The target is a short chain dehydrogenase/reductase family oxidoreductase from Enterococcus cecorum.

Target sequence: MEKKVLVVTGASKGIGLQIVLAGLKAGYQVVATSRNKEHLTQEVQTQLPEFQSNFYAVNMPFDEEGIRQGIAKIIEKFGRIDYLVNNAGYALLGAIEEFSLSEVRTNFDVNFFGLFQVIQEVLPIMRKQQFGRIINMASISGSVTGPTQGVYSATKAAVIMLSEALNEEVRPFNIQYSSHCDLSRWRKDRLFGPNLDEASGQTN

Starting minibinder sequence: MSSSLDVIITRYDIGDNMTIFNINPILYDEDDEDAILELFADVMMALKGIDPSDASEDEIDDAIDTIDSN

Predicted starting complex, target first:
């Protein structure tokens, strides 16, 4: 069976790098994008030297030309993209009244417009394959916001609405939405055990 | 002290065996190893086409084992 191709954007550090490492361990052909592929390659070599034959790094600045050239290179090399993790992004935190418009535009350029372009270029490939999974690394801040998160929340809300619109485009006749996580349903008892907040030490 | 790290995951079926997952952690800290492990488990389940919000205990255990395997 041909190995599945997993693409991870913004993979030079943090969550993106850890997803690359996990994907290699799970047996995927992993393509990782970074602004500096030499640093990314050295990091993977240091942590998982035994998986180098399944690793491919791509220089991909997260702007329009960088994304176009990066995706084209991936397709030229592998001919397919089975999984896409949209991880490139950053949190812009601060009071709304104190941001410059340049800071706001840059946060949208990366968190939304870059992600939008990657999806737009990858979806036709996945349609031809009749298979694809896209994981957007978003934030609860795109659904529920708070102080200092206003711009960041707006970028992530845009990602959520984009995903919902794509769902509507493929269901024109009998509109059905995918299930959403209920905010009253938490995962802490599945992944972190059944611990509750320990006010006074009771289990009320 | 119990963690209250919460993840909201939304699945969108976009036709032809194609799926988008939005994975929305409430609090993210690159130094919080437990939060990172949970996030990776969710990502790995989503890669396998399992909705992490509906995953069985066996599916969660399999995802965690994949992350922790040598």
């Amino acid at each position: 069976m041909e190995k599945k191709v997993l693409v991870v954007t913004g993979a030079s550090k943090g969550i993106g790098l850890q997803i690359v490492l996990a994907g290699l361990k799970a047996g995927y052909q992993v393509v990782a994008t970074s602004r500096n592929k030499e640093h990314l390659t050295q990091e993977v070599q240091t942590q998982l030297p035994e998986f180098q034959s399944n690793f491919y790094a791509v220089n991909m600045p997260f702007d329009e030309e960088g994304i176009r050239q990066g995706i084209a290179k991936i397709i030229e090399k592998f001919g397919r993209i089975d999984y896409l993790v949209n991880n490139a992004g950053y949190a812009l935190l601060g009071a709304i009244e104190e941001f410059s418009l340049s800071e706001v535009r840059t946060n949208f350029d990366v968190n939304f417009f870059g992600l939008f372009q990657v999806i737009q270029e990858v979806l036709p490939i996945m349609r031809k394959q009749q298979f694809g999974r896209i994981i957007n690394m978003a934030s609860i801040s795109g659904s529920v916001t708070g102080p200092t998160q206003g711009v960041y929340s707006a970028t992530k809300a845009a990602v959520i609405m984009l995903s919902e619109a794509l769902n509507e485009e493929v269901r024109p006749f009998n509109i059905q939405y995918s299930s959403h996580c209920d905010l009253s349903r938490w995962r802490k008892d599945r992944l972190f055990g059944p611990n509750l907040d320990e006010a006074s030490g009771q289990t009320n | 002290m119990s963690s209250s790290l919460d993840v909201i995951i939304t699945r969108y079926d976009i036709g032809d065996n194609m799926t988008i997952f939005n994975i929305n952690p409430i609090l993210y800290d690159e130094d919080d190893e437990d939060a990172i492990l949970e996030l990776f488990a969710d990502v790995m389940m989503a890669l396998k086409g399992i909705d992490p919000s509906d995953a069985s205990e066996d599916e969660i255990d399999d995802a965690i084992d994949t992350i922790d395997s040598n």

All structures and binding outcomes here are computed predictions, not measurements.

## Variant 1: Asn24Phe

Under Asn24Phe, interaction is predicted to be disfavoured relative to the starting design, which is the reference until a variant improves on it. Asn24, in the binder's second strand, rests against target Ser139 and hydrogen bonds to its backbone. A phenyl ring cannot make that bond, which may explain why no reliable binding arrangement emerges.

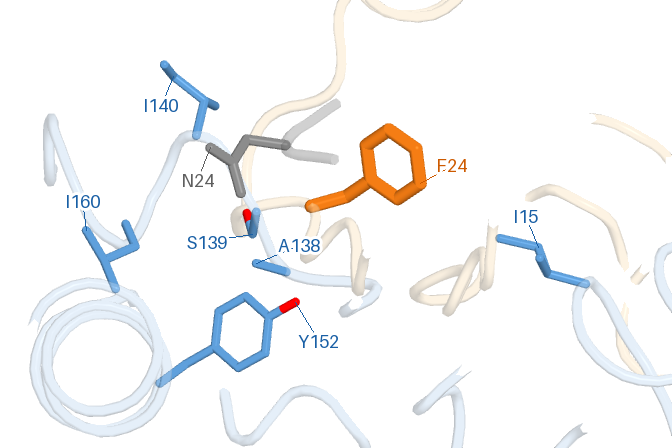
Asn24Phe overlaid on the reference pose near target Ala138, Ser139 and Ile140, with the old side chain gray, the new one orange and target residues blue. In every panel, a dashed line is a polar contact in that particular model; the text follows the consensus of the predictions, so the two can differ.

## Variant 2: Met18Phe

Met18Phe undermines the modelled interaction. In the reference, this second-strand methionine lies against target Met126, Arg127 and Phe131, whereas the variant cannot be placed with confidence. Both side chains are hydrophobic, so the site may need methionine's flexible, slender shape.

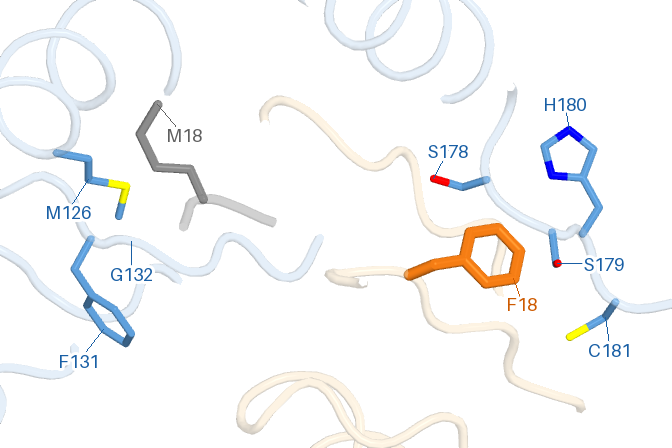
Met18Phe overlaid on the reference pose near target Met126, Phe131 and Gly132.

## Variant 3: Ile14Val

Predicted affinity for Ile14Val is compromised. Ile14, in the binder's first strand, meets target Leu166, and with valine the binder's position becomes uncertain. Valine keeps the branching but has one carbon fewer, perhaps leaving it short of the leucine.

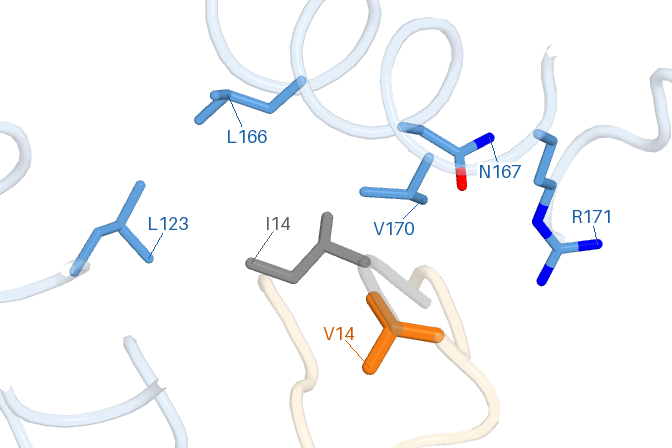
Ile14Val overlaid on the reference pose near target Leu123, Leu166 and Val170.

## Variant 4: Asp13Leu

With Asp13Leu, the binder is expected to bind less tightly. Its first-strand Asp13 only grazes target Asn167 and Val170, yet the leucine variant yields no dependable complex. Such faint contacts do not explain the loss.

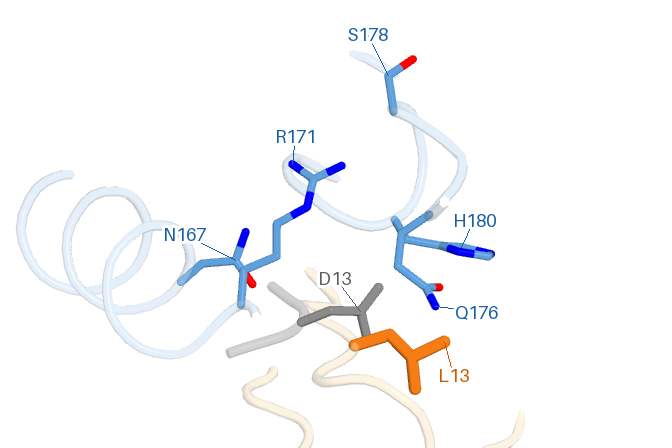
Asp13Leu with target Asn167, Arg171 and Gln176.

## Variant 5: Phe21Val

Following Phe21Val, computed binding is reduced. Phe21, in the binder's second strand, pairs its backbone with target Ile134 and Asn136 and leans on Ile135. The variant's placement is unresolved. Valine generally suits strands, so lost side-chain surface is a likelier cause than an unsuitable backbone.

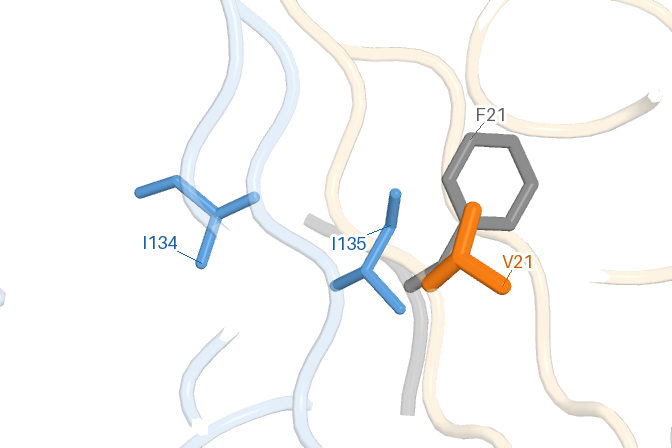
Phe21Val with target Ile134 and Ile135.

## Variant 6: Asp13Tyr

Under Asp13Tyr, interaction is predicted to be disfavoured. The aspartate's light contact with target Asn167 and Val170 again gives way to an uncertain complex. Since leucine and tyrosine both fare worse, small size or negative charge may matter here, although the contacts establish neither.

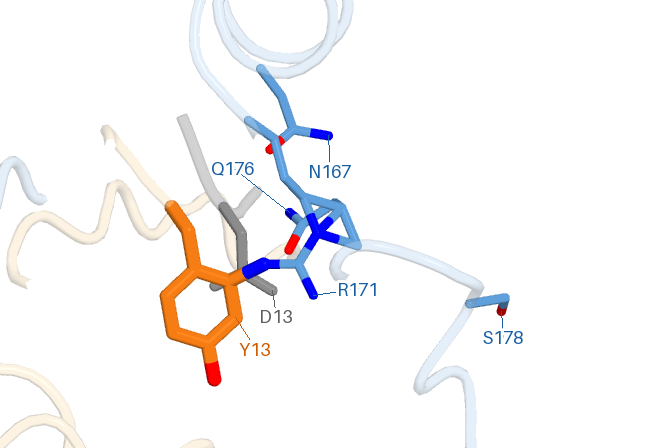
Asp13Tyr with target Asn167, Arg171 and Gln176.

## Variant 7: Ser3Tyr

Ser3Tyr leaves the predicted strength of the interaction essentially undisturbed. Neither residue at this binder loop position holds a lasting contact with the target. The binder shifts, gaining a salt bridge from its Asp16 to target Arg127 and losing one from its Asp42 to target Arg187. These changes may offset each other, and the swap is not kept.

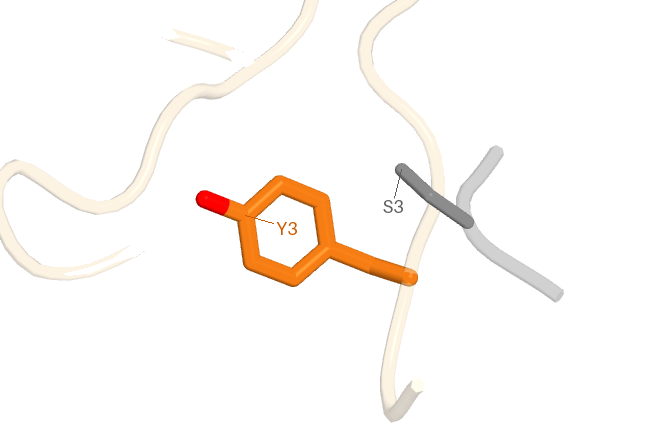
Ser3Tyr, with no target residue close enough to be drawn.

## Variant 8: Leu47Tyr

Modelled affinity for Leu47Tyr is compromised. Leu47, on the binder's first helix, nestles among target Leu6, Tyr28, Tyr83 and Ile135, and its backbone hydrogen bonds to target Arg133. The variant has no well-defined binding mode, plausibly because a larger ring with a polar tip fits this hydrophobic cluster poorly.

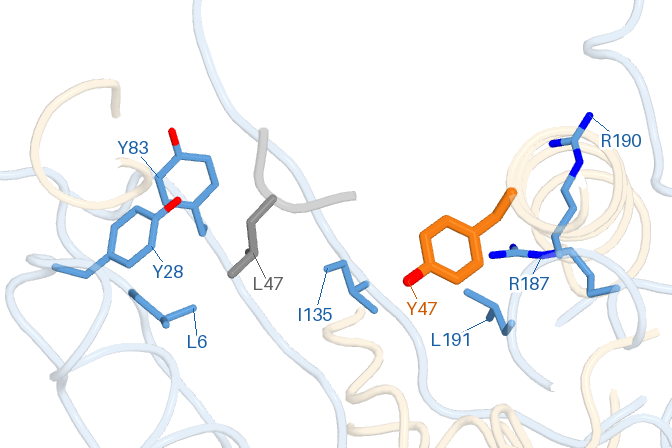
Leu47Tyr overlaid on the reference pose near target Leu6, Tyr28, Tyr83 and Ile135.

## Variant 9: Asn17Val

With Asn17Val, the binder is expected to bind far less tightly. Asn17, in the loop between the binder's strands, contacts target Phe131 and pairs its backbone with target Gly132. No trustworthy arrangement remains with valine. Asparagine readily adopts turn conformations that valine resists, so the swap may distort the entry to the second strand.

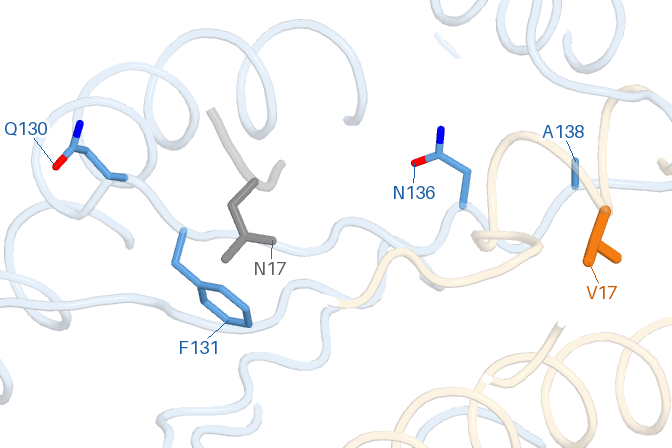
Asn17Val overlaid on the reference pose near target Gln130 and Phe131.

## Variant 10: Leu47Glu

Following Leu47Glu, predicted binding is reduced. The swap puts a carboxylate where leucine meets target Leu6, Tyr28, Tyr83 and Ile135, and the binder's placement becomes doubtful. Burying a charge is costly, and together with the tyrosine result this suggests that the site prefers a medium-sized nonpolar side chain.

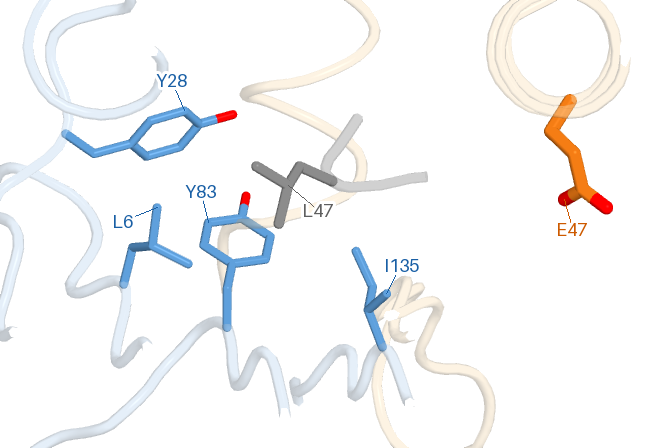
Leu47Glu overlaid on the reference pose near target Leu6, Tyr28, Tyr83 and Ile135.

## Variant 11: Tyr12Asn

Under Tyr12Asn, the computed interaction is disfavoured. The first-strand tyrosine lies across Ser163, Glu164 and Asn167 of a target helix. Asparagine is probably too short to cover that surface, and the variant lacks a convincing fit.

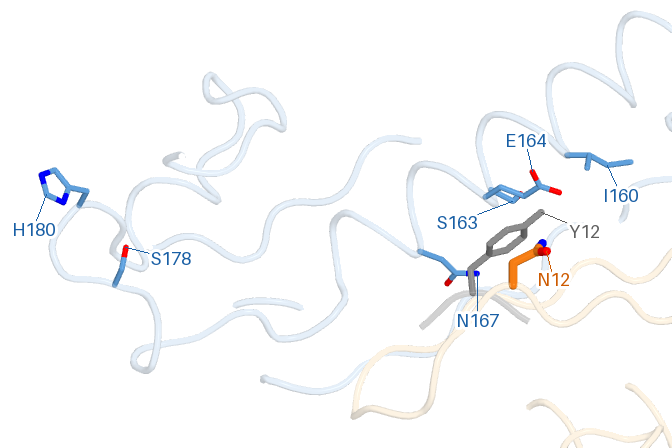
Tyr12Asn with target Ser163, Glu164 and Asn167.

## Variant 12: Ile23Glu

Ile23Glu undermines the predicted interaction, so the starting design remains the reference. Binder Ile23 sits against target Ile135 and Met137 while its backbone pairs with target Asn136 and Ala138. The variant cannot be reliably positioned, possibly because a charge beside these nonpolar residues disrupts both packing and strand pairing.

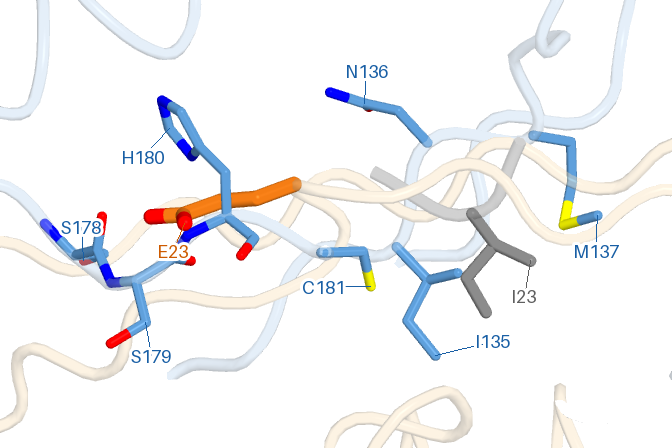
Ile23Glu overlaid on the reference pose near target Ile135, Asn136 and Met137.

## Variant 13: Thr10Gln

Predicted affinity for Thr10Gln is improved, and this variant becomes the reference. The first-strand threonine contacts target His180, whereas glutamine contacts target Cys181, and the binder shifts its position. A longer, more flexible polar side chain may allow better seating, though its direct contribution cannot be separated from the shift.

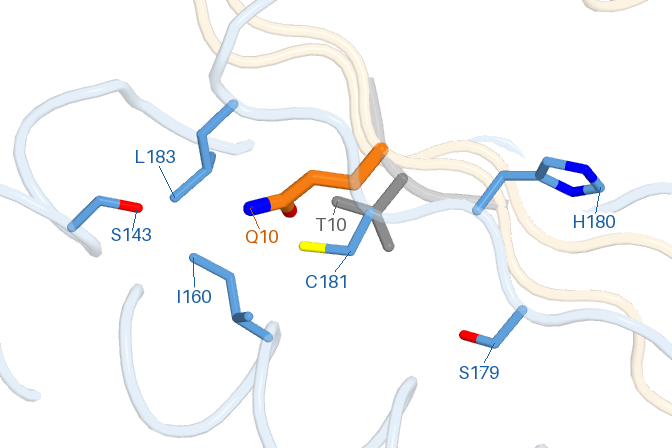
Thr10Gln with target Ile160, His180 and Cys181.

## Variant 14: Ile60Gln

With Ile60Gln, the binder is expected to bind less tightly than the Thr10Gln reference, and the swap is dropped. Both residues at this second-helix position merely brush target Arg190. Elsewhere, binder Leu47 gains contact with target Tyr28, while binder Val43 loses target Met137. The effect may be indirect, through the packing of the binder's helices.

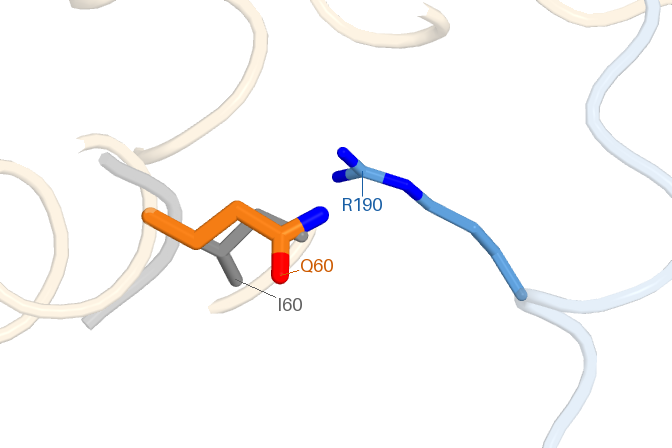
Ile60Gln with target Arg190.

## Variant 15: Leu27Ile

Following Leu27Ile, modelled binding is enhanced, and the swap joins Thr10Gln in the reference. Leucine in this binder loop has no persistent target contact, while isoleucine lightly touches target Ile15. Binder Leu39 also gains contact with that residue. Moving the branch nearer the backbone may help settle the loop and neighbouring helix.

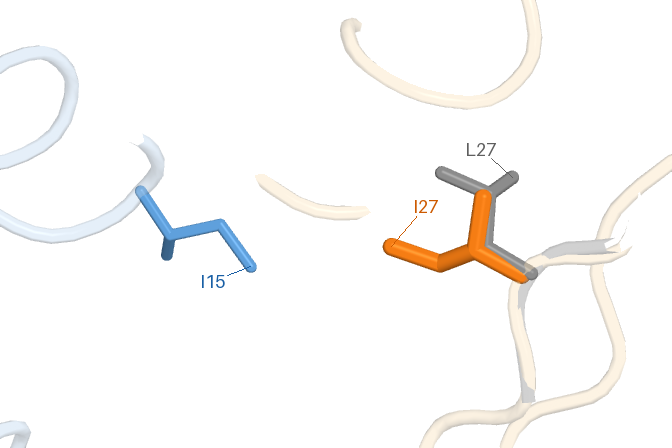
Leu27Ile with target Ile15.

## Variant 16: Phe40Val

Under Phe40Val, interaction is predicted to be strongly favoured, and the swap is carried forward. In the reference, this first-helix phenylalanine contacts target Ile15 and Gln18; valine keeps both and adds Ile19. Binder Pro25 also gains a backbone hydrogen bond to target Ser139, and binder Ile27 now meets target Gln149 and Tyr152. The smaller side chain probably lets the binder sit more snugly, with benefits beyond the swapped position.

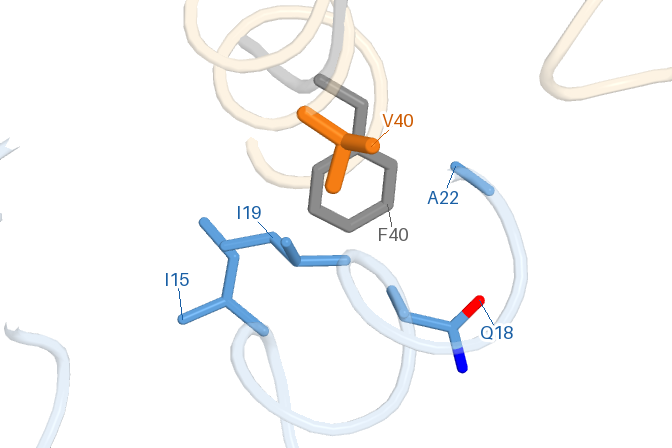
Phe40Val with target Ile15, Gln18, Ile19 and Ala22.

## Variant 17: Asp6Arg

Asp6Arg undermines the computed interaction and is not retained. Aspartate in this binder loop skims target Ile140, whereas arginine finds no consistent partner. Binder Asn17 loses its hydrogen bond to the backbone of target Gln130, and binder Met18 loses contact with target Leu123. These losses may account for the decline, but how the swap causes them is unclear.

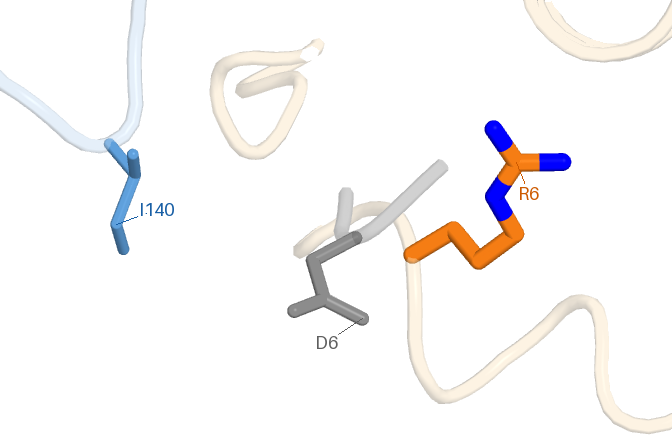
Asp6Arg with target Ile140.

## Resulting design and target preferences

The best design is Thr10Gln+Leu27Ile+Phe40Val, which has a confidently modelled interface and is predicted to bind far better than the start.

Final sequence: MSSSLDVIIQRYDIGDNMTIFNINPIIYDEDDEDAILELVADVMMALKGIDPSDASEDEIDDAIDTIDSN

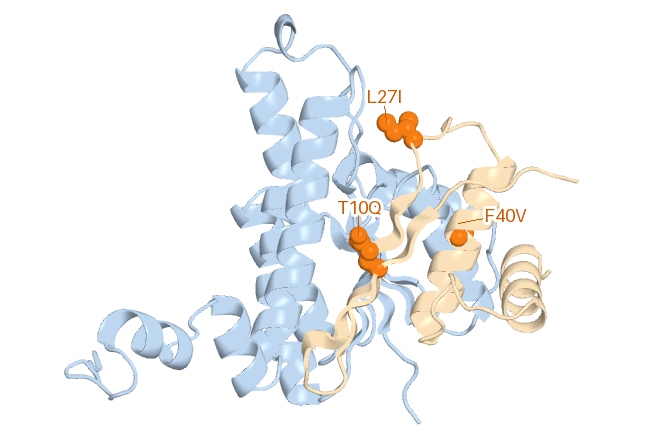
The whole final complex, with the target pale blue, the binder pale orange and the side chains of Thr10Gln+Leu27Ile+Phe40Val as orange spheres.

The predictions favour a binder whose residues 17 to 25 pair, backbone to backbone, with the target from Gly132 to Ile140. Along this binder segment they prefer Asn17 in the turn, flexible Met18, bulky Phe21, nonpolar Ile23 against target Ile135 and Met137, and hydrogen-bonding Asn24 at target Ser139. On the binder's first strand they favour aromatic Tyr12 and aliphatic Ile14 against the target helix spanning Ser163 to Asn167, along with the longer polar Gln10, which contacts target Ile160 in the final complex.

Beyond the strands, aliphatic binder side chains of modest size are favoured: Ile27 at target Gln149 and Tyr152, Val40 at target Ile15, Gln18 and Ile19, and Leu47 among target Leu6, Tyr28, Tyr83 and Ile135. The predictions argue against negative charge at binder positions 23 and 47, aromatic rings at 18, 24, 40 and 47, shorter side chains at 12, 14 and 21, and especially valine at 17. They also favour keeping binder Asp6, Asp13 and Ile60, which show that a residue with little target contact is not necessarily free to change.